# Reviewing a minibinder for a Sphingobacteriaceae DUF4286 family protein

Target sequence: MILYNVTIILENEIQIEWLNWMQREQIPAIMGTDCFISSRLLKVVDSPNEGVTYCVQFISDSIQKLNEFKEKHEGLLNANTPIEFNNKVVIFPTVMEFIDNQ

Starting binder: SESMASIKTKARLLKAGIDVFRRRIEKNGLEDDPEAMDYLEDLEDLHDELVDVVDEGDDTDRGTELIDQIKDIYSVVIFQYLM

Predicted starting complex, target first:
């Protein structure tokens, strides 16, 4: 099992609009690539208003599908972003492998 | 290809992330954890240099490199201390 974790730090003023867009549009678009079997959206507790931190986690059961996502679809992390969020977010992915039985 | 304006925005947002980690260290009493303190020191040192690059306003390649280094360390911090 492979975890594709996307960390997002964003300005508080766009938080509500960003959450709606992420859940209704971006997560479905990324899941629609068929590279991942599940997704999860998390907020880091005690994030300050100057930068609220989220993680969106996508789980793949195949290193080949993760590599396909990175080669063909990773541009979706930025290209689908509405222009009103431009320069108000920082986004960075991290790839991890599950070592336990989860 | 990244502008200095974009680098400045990322520097500000990354500072907020580093401050979450500092607050978590204080809240959870981790001042005696050498691994956590080493991560915090590394993040703060890199961010201080990033601020200098932004203040000088001309070395976007170095700014991008510093942002990437901060991102790599913070990704570990997220999983070990913040999630």
């Amino acid at each position: 099992m492979i975890l594709y974790n996307v960390t997002i730090i964003l300005e508080n003023e766009i938080q509500i609009e960003w959450l709606n867009w992420m859940q209704r549009e971006q997560i479905p678009a990324i899941m629609g690539t068929d590279c991942f079997i599940s997704s999860r959206l998390l907020k880091v507790v005690d994030s300050p208003n100057e930068g609220v931190t989220y993680c969106v986690q996508f789980i793949s059961d195949s290193i080949q599908k993760l590599n396909e996502f990175k080669e063909k679809h990773e541009g979706l992390l930025n290209a689908n972003t509405p222009i009103e969020f431009n320069n108000k977010v920082v986004i960075f992915p991290t790839v991890m492998e599950f070592i336990d039985n989860q | 290809s990244e502008s200095m304006a974009s680098i400045k925005t990322k520097a500000r947002l990354l500072k907020a992330g580093i401050d979450v980690f500092r607050r978590r260290i204080e809240k959870n009493g981790l001042e005696d954890d050498p691994e956590a303190m080493d991560y915090l020191e590394d993040l703060e040192d890199l961010h201080d240099e990033l601020v200098d690059v932004v203040d000088e306003g001309d070395d976007t390649d170095r700014g991008t490199e510093l942002i990437d280094q901060i991102k790599d360390i913070y990704s570990v911090v997220i999983f070990q201390y913040l999630m």

All structures and binding effects described here were computed, not measured.

## Step 1: L14E

L14, in the binder's first helix, only grazed target I9, V90 and F92. The L14E variant's affinity probably sank far below that of the starting design, which was kept. No reliable bound arrangement emerged. Glutamate likely put a charge beside a hydrophobic surface that could not compensate it.

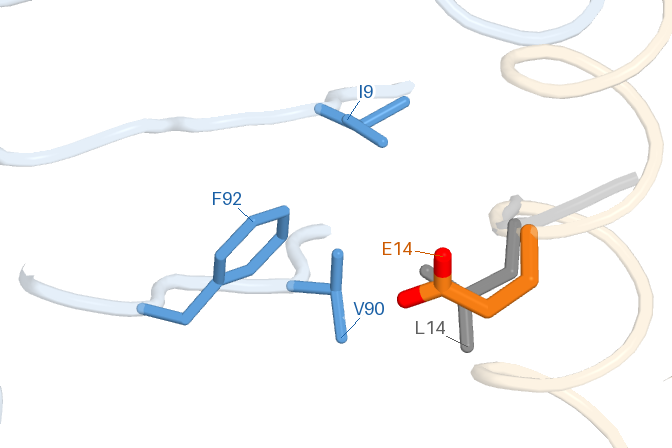
L14E laid onto the earlier pose near target I9, V90 and F92, with the old side chain gray, the new one orange and target residues blue. Throughout, dashed lines are the polar contacts of just the one model drawn; the discussion ignores those that don't recur across predictions.

## Step 2: K71A

K71, in the binder's third helix, rested against target F92. K71A made for a better predicted binder and was carried forward. Alanine still touched F92, suggesting that a small, helix-friendly side chain was enough and lysine's length and charge were a burden.

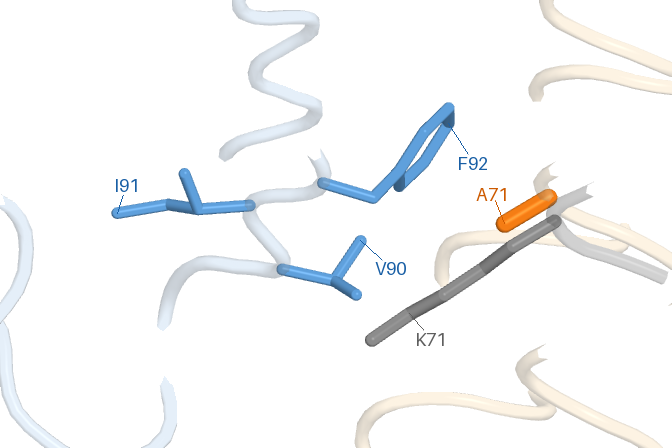
K71A beside target V90, I91 and F92.

## Step 3: I78L and M83L

Binder I78, in the third helix, met target T7 and C55, while the terminal M83 met target L42. The double variant showed better predicted binding, and both swaps were kept. L78 retained the same partners, L83 shifted to C55, and binder L82 lost target V44. The leucines may have fitted these strands better, but neither could be credited alone.

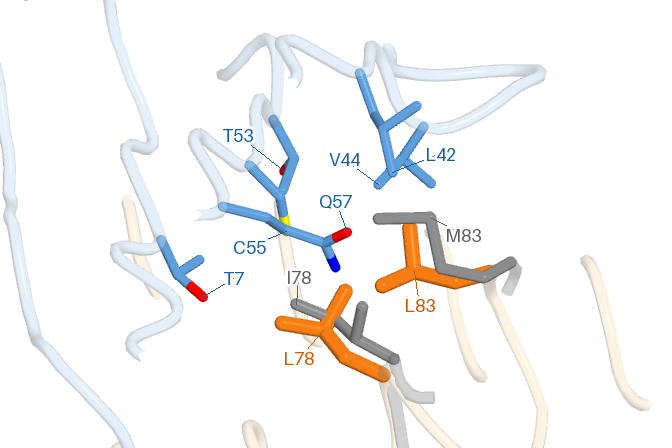
I78L and M83L among target T7, L42, V44 and C55.

## Step 4: Y74F

Y74, in the binder's third helix, lay against target F92. Y74F gave an improved computed affinity and joined the best design so far. Phenylalanine held F92 and also reached target T7 and T53, while binder V20 and R23 gained target S47 and P48, respectively. Shedding the hydroxyl may have let the ring settle closer.

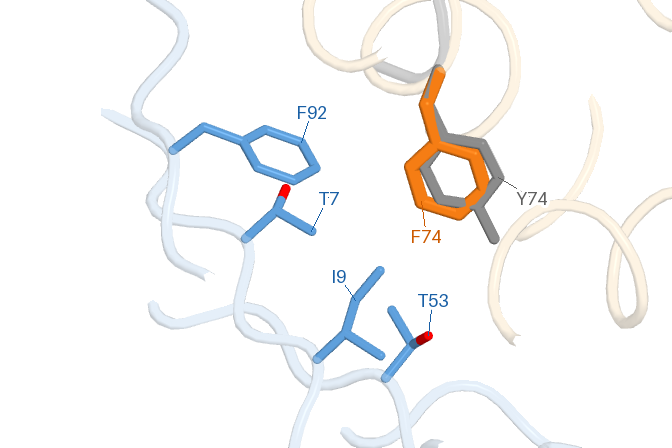
Y74F with target T7, I9, T53 and F92.

## Step 5: V20E

V20, in the binder's first helix, touched target loop residues D46 and S47. The V20E variant's affinity probably fell below that of the best design so far, and the swap was dropped. Glutamate hydrogen-bonded to target S47 and T53, but binder F74 lost T53 and R23 lost its bond to the target's D46 backbone. In this setting, the new bonds apparently did not repay those losses and the cost of partly burying a charge.

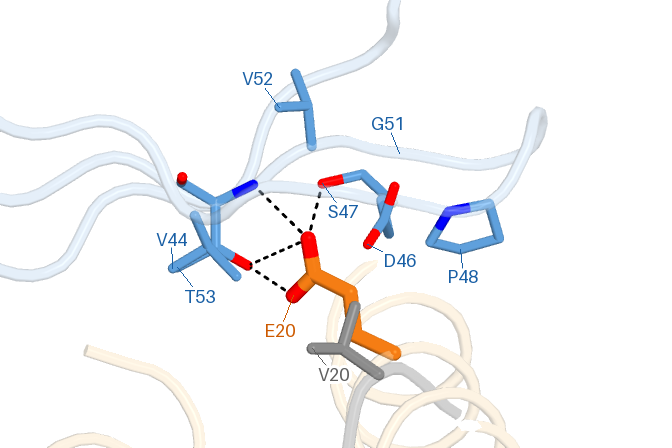
V20E near target V44, D46, S47, P48 and T53.

## Step 6: R23F

R23, in the binder's first helix, hydrogen-bonded to the target's D46 backbone and leaned on P48. R23F made for a worse binder in the model and was set aside. The ring touched both residues but could not donate that bond, and binder A16 lost target E50 and G51. A positive hydrogen-bond donor probably suited this acidic loop better.

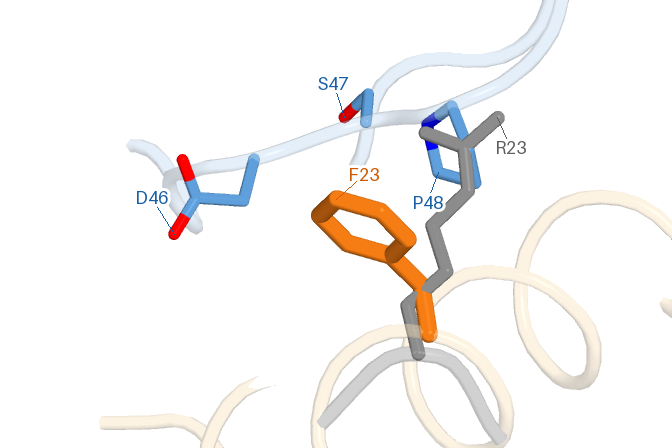
R23F against target D46, S47 and P48.

## Step 7: L14I, F74Y and F79L

Binder L14 touched target F92, F74 touched target T7, T53 and F92, and F79 covered target L3, N5 and M96. The triple variant showed essentially unchanged predicted binding and was not adopted. I14 kept F92, Y74 lost T53, L79 lost N5, and binder S75 lost its bond to target T94. Binder V20 gained target V44. The contacts did not explain the tie, and individual effects may have cancelled.

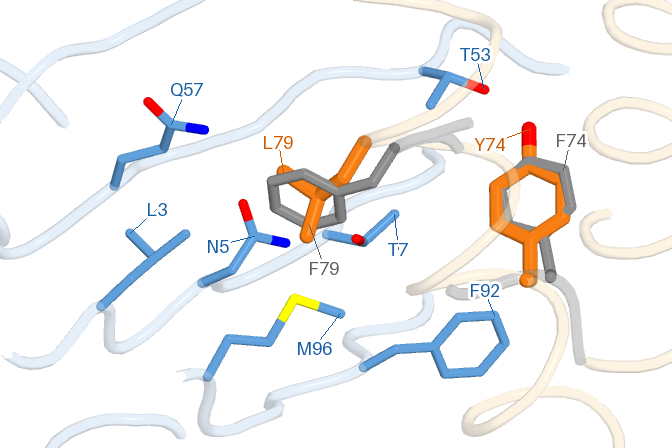
F74Y and F79L near target L3, N5, T7, T53, F92 and M96.

## Step 8: S6T

S6, early in the binder's first helix, only brushed target N87. S6T left the computed affinity about the same, so serine stayed. Threonine made equally faint contact, suggesting that an extra methyl group had little to engage at this edge.

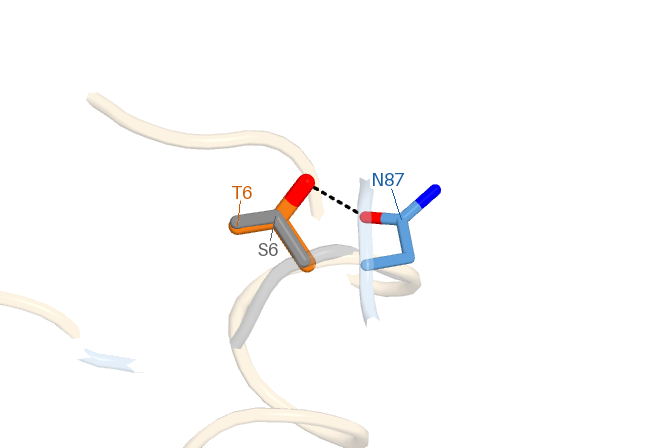
S6T beside target N87.

## Step 9: A71P

Binder A71 sat against target F92. The A71P variant's affinity probably dropped far below that of the best design so far, and alanine remained. Proline still touched F92, but binder F74 lost both F92 and T53. Lacking a backbone amide hydrogen, proline likely distorted the third helix.

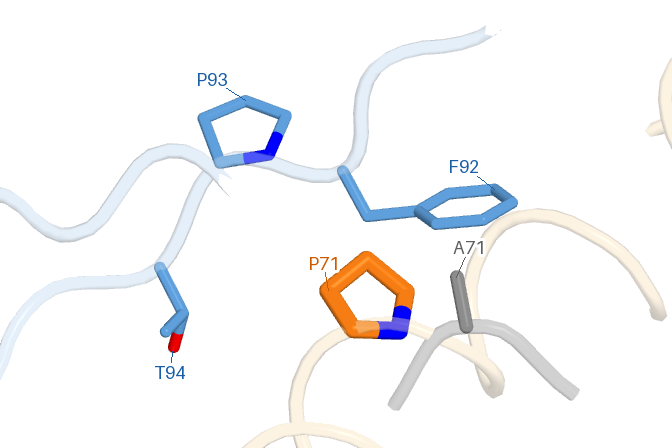
A71P near target F92, P93 and T94.

## Step 10: L13F

L13, in the binder's first helix, nestled among target I9, L10, E11, V89 and V90. L13F made for a much worse predicted binder and was discarded. The model could not place the variant with confidence. A rigid ring was probably too bulky for the space leucine filled.

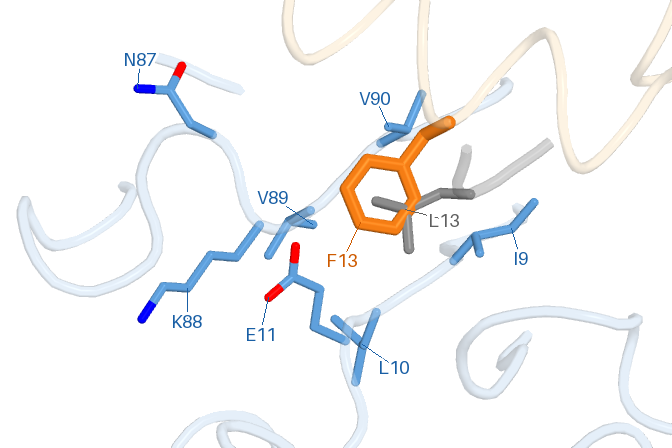
L13F among target I9, L10, E11, V89 and V90.

## Step 11: L13Y

This swap replaced the same binder leucine, set between target I9 to E11 and V89 and V90. The L13Y variant showed far poorer predicted binding, and leucine stayed. Again no dependable pose appeared. With or without a hydroxyl, an aromatic ring seemed the wrong shape here.

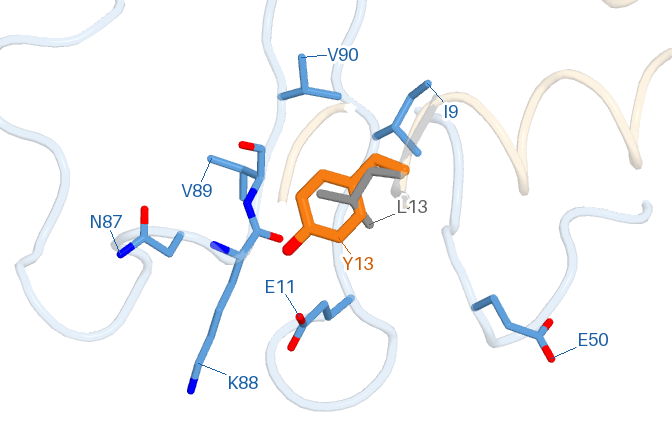
L13Y laid onto the earlier pose near target I9, E11, V89 and V90.

## Step 12: L83A

The binder's terminal L83 rested on target C55. L83A severely compromised the computed affinity and was rejected. Alanine made no lasting target contact, while binder R23 lost target P48 and F74 lost T53. The longer hydrophobic side chain had probably anchored this end of the binder.

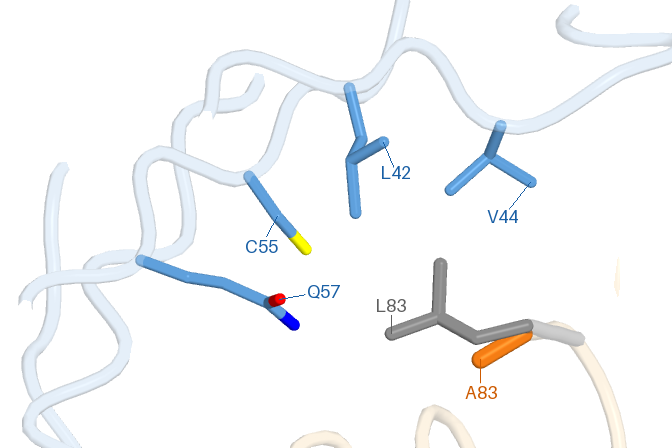
L83A near target L42, V44, C55 and Q57.

## Step 13: A71R

Here arginine replaced binder A71, the neighbour of target F92. The A71R variant's affinity probably slipped below that of the best design so far, which stood. Arginine touched F92, but binder F74 lost target T7 and T53. As with lysine, a long, charged side chain seemed less suitable than alanine, perhaps because it held the helix away.

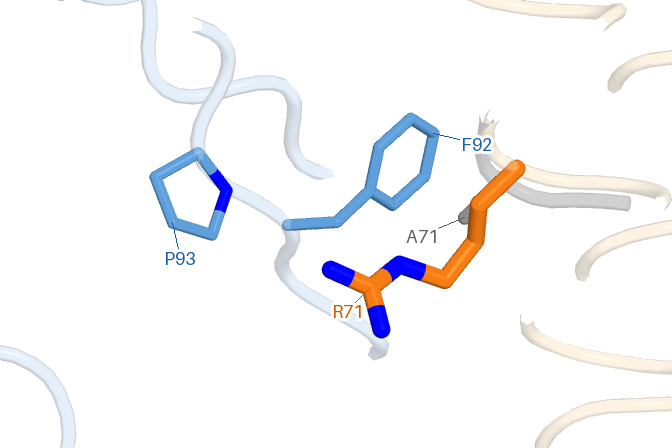
A71R beside target F92 and P93.

## Step 14: L83E

Glutamate replaced binder L83, which lay against target C55. L83E made for a far worse predicted binder and was not kept. E83 found no stable partner, and binder A16, V20 and R23 lost contacts along the target's S47 to E50 stretch. Together with L83A, this suggested that the site needed both reach and nonpolar character.

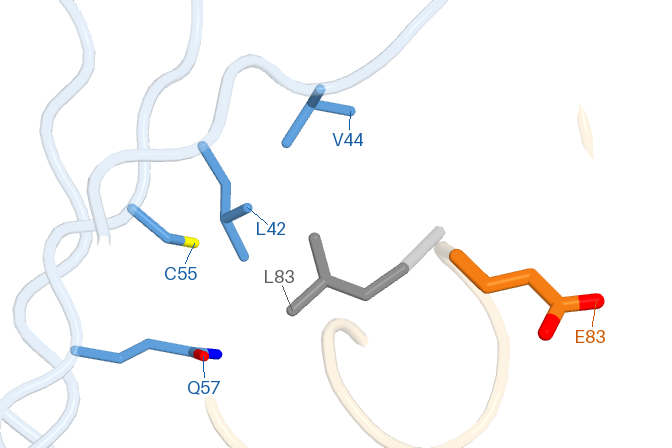
L83E near target L42, V44, C55 and Q57.

## Step 15: T9A, A16I and V20E

In the binder's first helix, T9 touched target N87, A16 touched target E50 and G51, and V20 touched target D46 and S47. The triple variant showed better predicted binding, and all three swaps were carried forward. A9 kept N87, while I16 added target I9 and P48. E20 again hydrogen-bonded to S47 and T53, but this time binder F74 kept T53 and R23 kept its backbone bond.

Since V20E alone had lowered predicted affinity, the gain depended on one or both accompanying swaps. Isoleucine may have steadied the loop around glutamate, but no variant separated its effect from that of T9A.

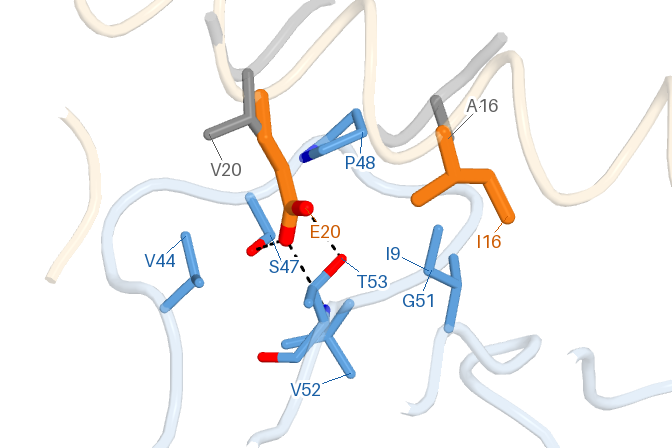
V20E and A16I with target I9, S47, P48, G51 and T53.

## Step 16: F79I

F79, in the binder's third helix, covered target L3, N5 and M96. F79I roughly conserved the computed affinity, and phenylalanine was retained. Isoleucine touched only M96, suggesting that the ring's wider reach contributed little.

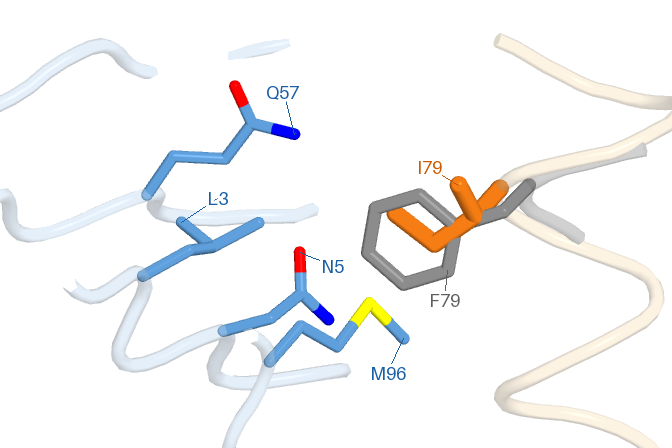
F79I near target L3, N5, Q57 and M96.

## The overall best design

The best design came from step 15 and carried T9A, A16I, V20E, K71A, Y74F, I78L and M83L. It was predicted to bind far better than the starting design, with a confidently modelled interface.

Final binder: SESMASIKAKARLLKIGIDEFRRRIEKNGLEDDPEAMDYLEDLEDLHDELVDVVDEGDDTDRGTELIDQIADIFSVVLFQYLL

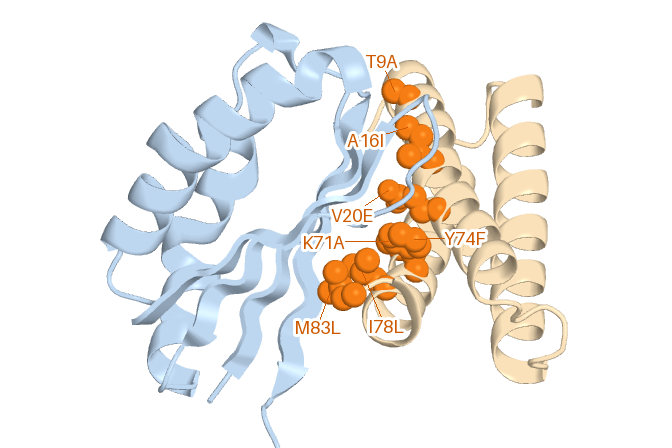
The final complex, with the target pale blue, the binder pale orange and side chains that differ from the start as orange spheres.

## What the target wants

The predictions favored hydrophobic side chains against the target's strands: binder L13 at V89 and V90, an uncharged L14 at F92, F74 across T7, T53 and F92, and leucines at 78 and 83 near C55. Binder position 71 did best as alanine, while 6 and 79 tolerated the similar residues tried.

Along the target's V44 to E50 loop, the predictions favored polar partners. Binder R23 and R24 bonded to its backbone and K27 formed a salt bridge with D46, though only R23 was varied. E20 appeared in an improved design only alongside A9 and I16.

They disfavored aromatic rings at binder positions 13 and 23, glutamate at 14 or 83, alanine at 83, and proline or long, positive side chains at 71.